The target is a NifU family protein from Myxococcia.

Target sequence: MTAVSIPEGQGALRALVDTVLAPLVAKDGGILQWVRRVDGVVEVSLSGACLGCPAQRDTADAVLLPAMRAVDPSVTSVRVVPRFLP

Starting binder sequence: SAAELSIEEKLEVLAAIFAALLEQLRELAADNEEDREIVREAAEEFSRKLTEAIERAREEGDPADVDDIIDVIVEVIRLFKRLRRRKRARERQ

Here is the predicted structure of the unmutated complex.
Amino acid sequence: MTAVSIPEGQGALRALVDTVLAPLVAKDGGILQWVRRVDGVVEVSLSGACLGCPAQRDTADAVLLPAMRAVDPSVTSVRVVPRFLP
Amino acid sequence: SAAELSIEEKLEVLAAIFAALLEQLRELAADNEEDREIVREAAEEFSRKLTEAIERAREEGDPADVDDIIDVIVEVIRLFKRLRRRKRARERQ
Repeated sequence: MTAVSIPEGQGALRALVDTVLAPLVAKDGGILQWVRRVDGVVEVSLSGACLGCPAQRDTADAVLLPAMRAVDPSVTSVRVVPRFLP
Repeated sequence: SAAELSIEEKLEVLAAIFAALLEQLRELAADNEEDREIVREAAEEFSRKLTEAIERAREEGDPADVDDIIDVIVEVIRLFKRLRRRKRARERQ
């Protein structure tokens, strides 16, 4: 079975966030930014009155995780962190 | 030099997001007959819109056409939020 590879490494996930997911979030009035990846966990910041609202974090997980797993199946979860945390 | 997604790769990811969201809509509506009908009708409309937008984007190759696909996905997300509110209301009685 030949697997179709999307660009390797963290660069492809970063590109997904910057060129696909951030525009998607912007249409809903928010700002999505890449923070980092630690093992299978990708951390992003999400602000505005959109997917990043505390009451809507379950919905954000329903969008962000499937998209990231489509690019890199080794992603196990997505974590939304505040922009200003160390 | 930088890792960037081609327009075709963007279309593939957007289609994957759409399919995943439709499955989640169906799961969210599974316990309520009225919501199941809402999802069935919406899935037909969203799928038609998405197919037309993807065809246009492939023919023109214009980054602006990707925005049309994103718009369909935003509509799906908004329906998801609506049905989640409806389900939570049912669980409270």

All structures and binding changes here come from a model's assessment of each variant's interface, and none is measured.

## Candidate 1

What happens when the binder changes from K to R at position 81, in helix 3?

Prediction: The change is expected to help. Both side chains form a salt bridge with target D28, so the contacts alone do not explain the gain, though arginine's broader charged group may suit the pairing. This becomes the best design so far.

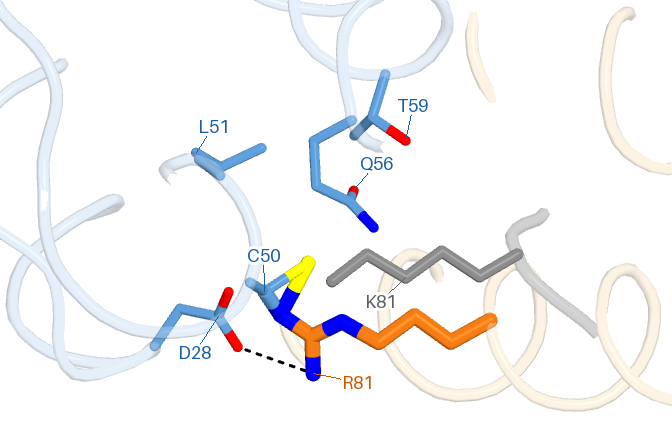
K to R at position 81, with the old side chain gray, the new one orange, and target residues including D28, Q56 and T59 blue. Each close-up shows one of several predicted models, with close polar atoms joined by dashes; the discussion ignores those that don't recur across predictions.

## Candidate 2

What about D to S at position 67 and I to M at position 70, both in helix 3?

Prediction: Binding should stay about the same, so neither is kept. Binder S67 trades a salt bridge with target K27 for a hydrogen bond. M70 retains isoleucine's packing against target L24 and K27 and adds V20 and P23. Wider packing may offset the lost charge pair.

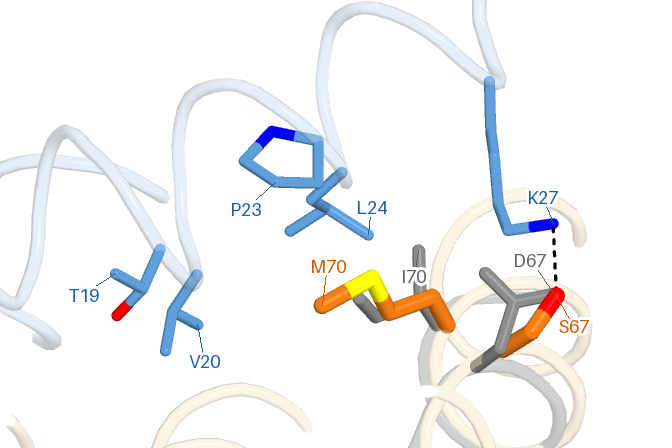
D to S at position 67 and I to M at position 70, with target V20, P23, L24 and K27.

## Candidate 3

How does the binder fare with A to M at position 20 and R to I at position 81?

Prediction: This pair is expected to hurt badly. In the best design so far, A20 in helix 1 rests against target P66 and R81 pairs with target D28. The candidate cannot be placed reliably, so crowding and a lost salt bridge are only possible causes.

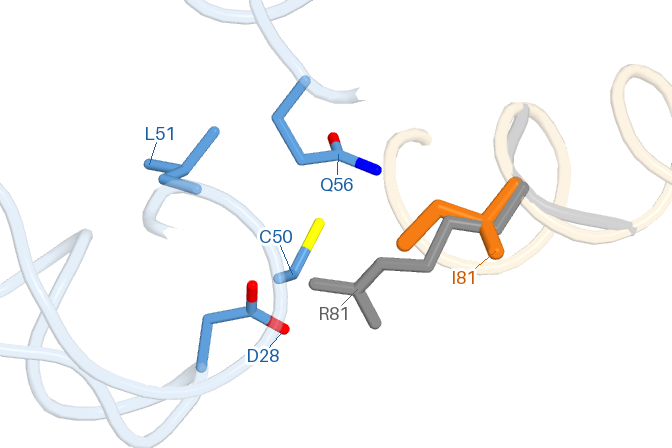
R to I at position 81, overlaid on the earlier pose near target D28 and Q56.

## Candidate 4

What follows from S to N at position 1, V to F at position 13 and D to Q at position 71?

Prediction: Together they should hurt a great deal, and the binding arrangement is uncertain. Beforehand, loop residue S1 has no steady contact, V13 in helix 1 meets target L16 and A67, and D71 in helix 3 pairs with target K27. Phenylalanine may be too bulky, and glutamine lacks the complementary charge.

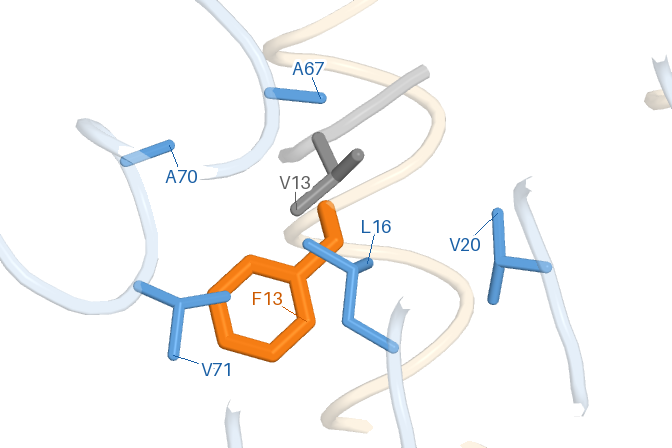
V to F at position 13, among target L16, V20, A67 and V71.

## Candidate 5

What is the effect of D to A at position 67 with R to G at position 81?

Prediction: These changes are expected to hurt severely. The binder's salt bridges from these positions to target K27 and D28 disappear, and G81 only grazes target G52 and C53. The binder shifts, gaining contacts with target L51, G52 and A62, while helix 1 loses packing against target V63 and A67. The charge pairs may help hold it in register.

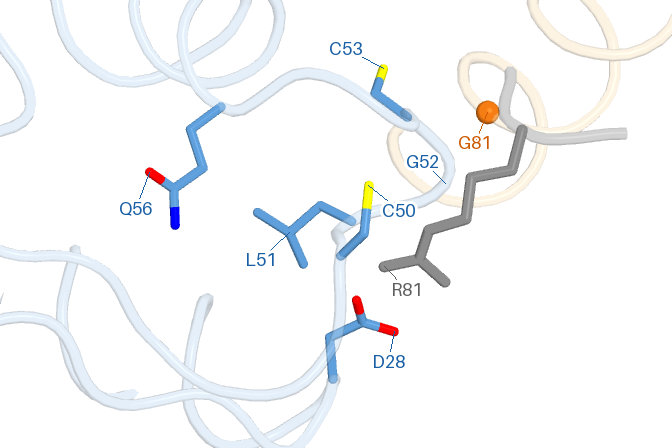
R to G at position 81, near target D28, G52 and C53.

## Candidate 6

How does helix 3 respond to I to A at position 73, R to I at position 78 and R to A at position 84?

Prediction: The set is expected to hurt. Binder A73 scarcely reaches target L24, where isoleucine packs, and A84 loses the salt bridge to target D58. Position 78 goes from brushing target K27 and D28 to brushing only D28. New packing by binder I70 and V74 apparently cannot compensate.

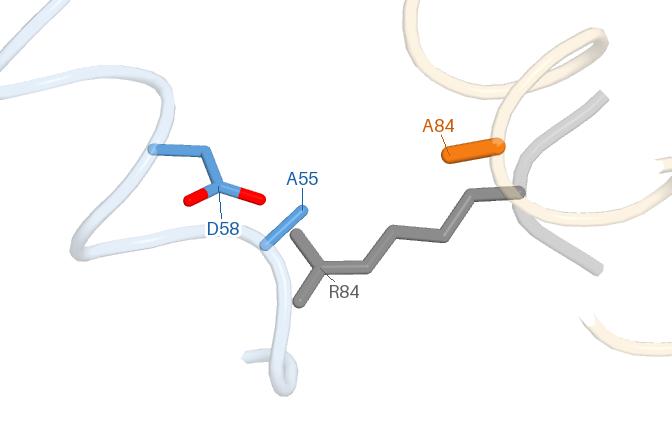
R to A at position 84, beside target A55 and D58.

## Candidate 7

What comes of K to F at position 10, in helix 1, and V to Y at position 74, in helix 3?

Prediction: They are likely to hurt in the model. Binder F10 adds target T19 to the existing V20 contact. Y74 packs against target L24 and K27, which valine only brushes, and hydrogen bonds to D28. However, the binder shifts, and its L5 and V13 both lose target L16. Accommodating the rings may cost more than they contribute.

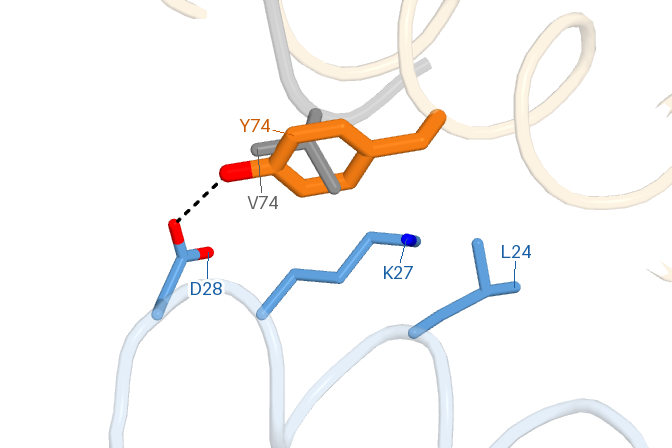
V to Y at position 74, with target L24, K27 and D28.

## Candidate 8

What if the changes are Q to V at position 24, I to V at position 70 and D to G at position 71?

Prediction: They are expected to hurt greatly, and no dependable placement emerges. Beforehand, binder Q24 in helix 1 contacts target A62, I70 lies against target L24 and K27, and D71 pairs with that lysine. Shorter side chains may weaken the packing, while glycine removes a charge and could loosen helix 3.

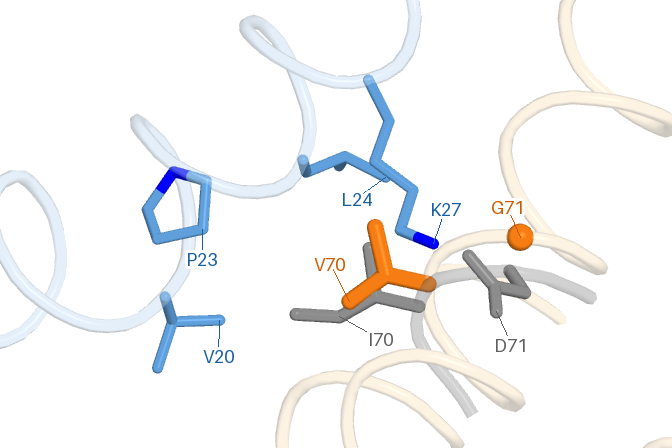
I to V at position 70 and D to G at position 71, near target L24 and K27.

## Candidate 9

How do A to Y at position 16 and Q to L at position 24, both in helix 1, affect binding?

Prediction: The pair is expected to hurt. Binder Y16 packs against target P66 and A70, which alanine only skims, and the new leucine keeps glutamine's contact with target A62. These contacts do not explain the decline.

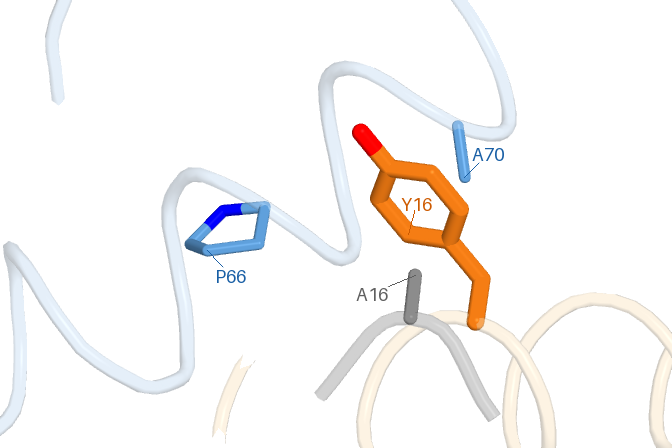
A to Y at position 16, beside target P66 and A70.

## Candidate 10

What about V to I at position 13, D to G at position 67 and R to Y at position 78?

Prediction: Expect these to hurt substantially. They alter binder V13's fit against target L16 and A67, remove D67's salt bridge to target K27, and replace R78, which lightly touches target K27 and D28. Poorer shape or charge matching could be responsible, but the new arrangement is too uncertain to tell.

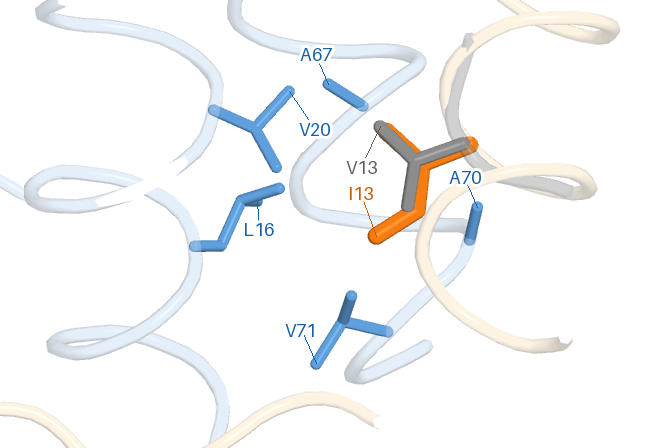
V to I at position 13, overlaid on the earlier pose near target L16 and A67.

## Candidate 11

Where do V to M at position 13, D to Q at position 67 and I to Y at position 70 lead?

Prediction: The combination is expected to hurt. Binder M13 keeps target L16 but exchanges A67 for V71, and Q67 replaces the salt bridge to target K27 with a hydrogen bond. Y70 adds packing with target P23 and a hydrogen bond to the T19 backbone. Binder L5, I17 and A20 lose target L16, V63 and P66 respectively, which may outweigh the gains, including a salt bridge from binder R88 to target D58.

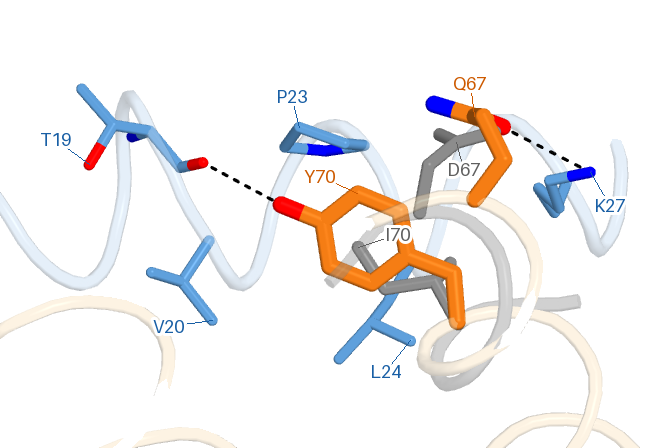
I to Y at position 70 and D to Q at position 67, with target T19, P23, L24 and K27.

## Candidate 12

What happens with V to M at position 13, D to L at position 67 and R to Q at position 78?

Prediction: This set is expected to hurt sharply. It lengthens the side chain facing target L16 and A67 and removes binder charges near target K27 and D28. Without a trustworthy structure, the cause stays unresolved.

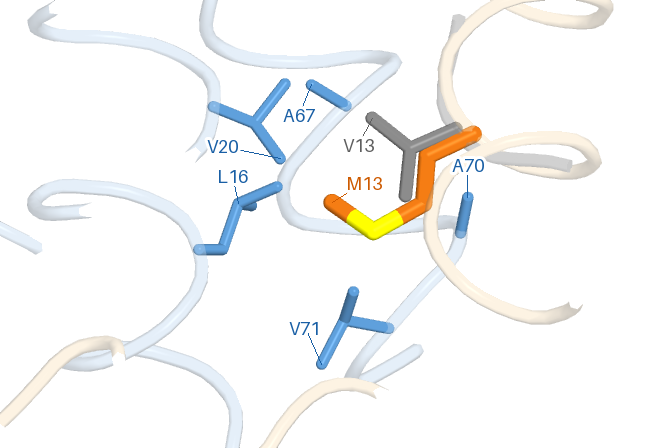
V to M at position 13, overlaid on the earlier pose near target L16, A67 and V71.

## Candidate 13

How does A to V at position 20 combine with R to N at position 81?

Prediction: Together they are expected to hurt. The binder's new valine touches target P66 as alanine does, but N81 has no steady contact. The lost salt bridge to target D28 is the likelier cause, although it is not isolated here.

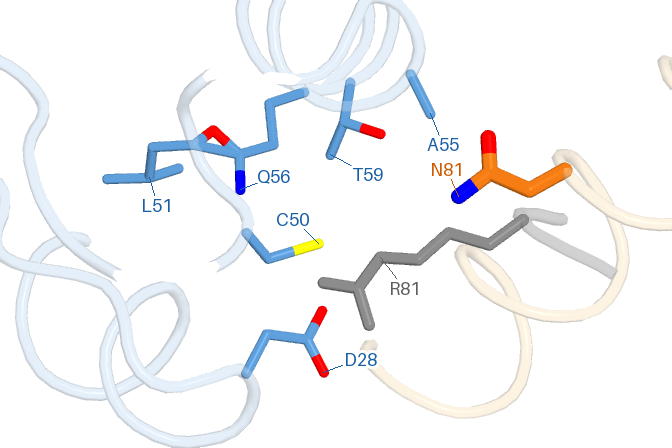
R to N at position 81, near target D28, Q56 and T59.

## Candidate 14

What results from L to V at position 5, K to V at position 10 and D to Y at position 67?

Prediction: The trio is expected to hurt heavily, leaving the binder's placement unclear. Beforehand, L5 in the opening loop sits against target A15 and L16, K10 against target V20, and D67 pairs with target K27. The valines may lack the reach, and tyrosine lacks the charge.

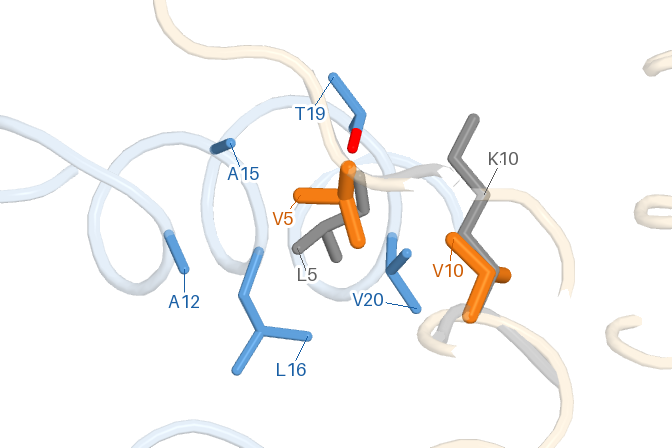
L to V at position 5 and K to V at position 10, overlaid on the earlier pose near target A15, L16 and V20.

## Candidate 15

What about A to H at position 3, L to F at position 5 and I to M at position 70?

Prediction: These are expected to help. In the binder's loop, H3 makes no steady contact where alanine grazes target G11 and A15, while F5 keeps target A15 and L16 and adds V71. M70 again extends from target L24 and K27 to V20 and P23. Broader hydrophobic coverage plausibly explains the gain, though no single change can be credited. All three join R81 in the best design so far.

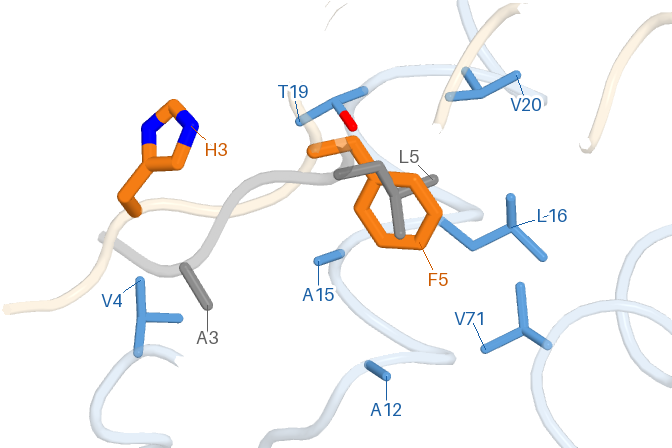
A to H at position 3 and L to F at position 5, with target A12, A15, L16 and V71.

## Candidate 16

What does A to S at position 2 do?

Prediction: Little difference is expected. Neither side chain at this binder loop position contacts the target steadily, and the change is not kept.

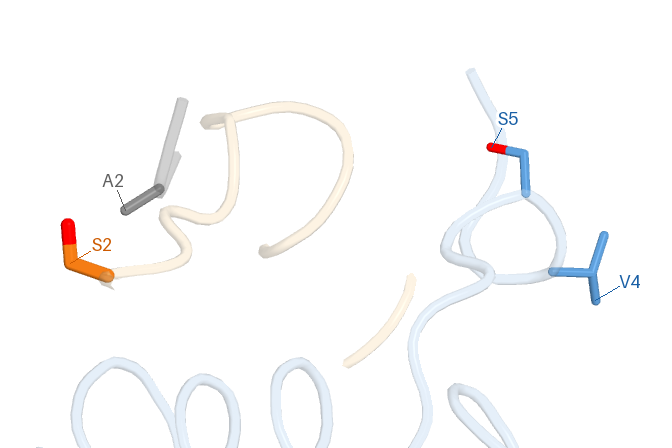
A to S at position 2, with target V4 and S5.

## Candidate 17

How does the binder fare with A to S at position 20 and I to V at position 73?

Prediction: The pair is expected to help, and both are kept. Binder S20 still rests against target P66 and adds a hydrogen bond to the backbone of target A62. V73 preserves the packing with target L24. The hydrogen bond is a plausible cause, but neither change is tested alone.

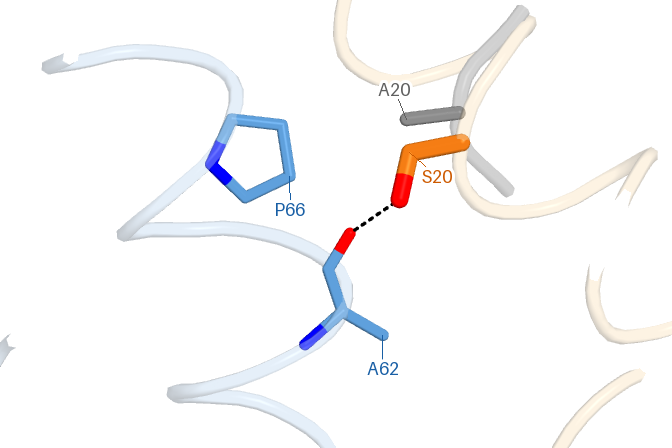
A to S at position 20, beside target A62 and P66.

## The resulting design

Candidate 17 is the best overall, with predicted binding far better than the start. It carries H3, F5, S20, M70, V73 and R81.

Final sequence: SAHEFSIEEKLEVLAAIFASLLEQLRELAADNEEDREIVREAAEEFSRKLTEAIERAREEGDPADVDDIMDVVVEVIRLFRRLRRRKRARERQ

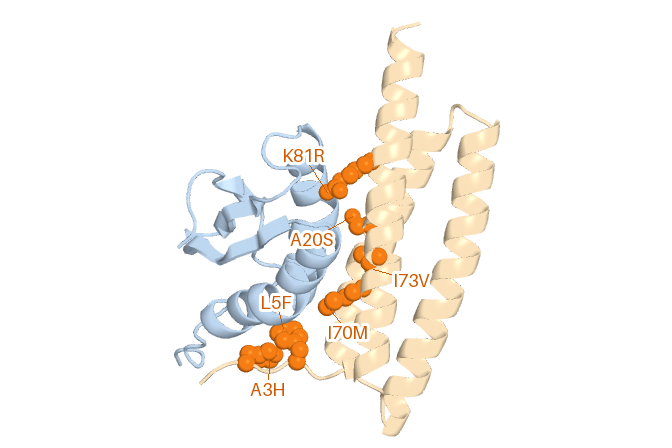
The whole final complex, with the target pale blue, the binder pale orange and side chains that differ from the start as orange spheres.

## What does this target want from a binder?

The predictions favor hydrophobic coverage of the target's helices: an aromatic binder F5 against target A15, L16 and V71, and a flexible M70 across target V20, P23, L24 and K27. Aliphatic binder residues V13, I17, L21, V73 and I77 cover target L16, L24, V63 and A67. A small hydrogen bond donor at binder position 20 appears to suit the target's A62 backbone.

They also favor complementary charges on helix 3, with binder D67 and D71 facing target K27, R78 and R81 facing target D28, and R84 facing target D58. Of the kept changes, only arginine at position 81 is shown to help the prediction on its own.

The predictions disfavor candidates that remove the charge at binder position 71, 81 or 84, enlarge V13, or put glycine in helix 3, although each of these comes with other changes. Extra contacts from bulky side chains are no guarantee of improvement, especially when existing packing is lost.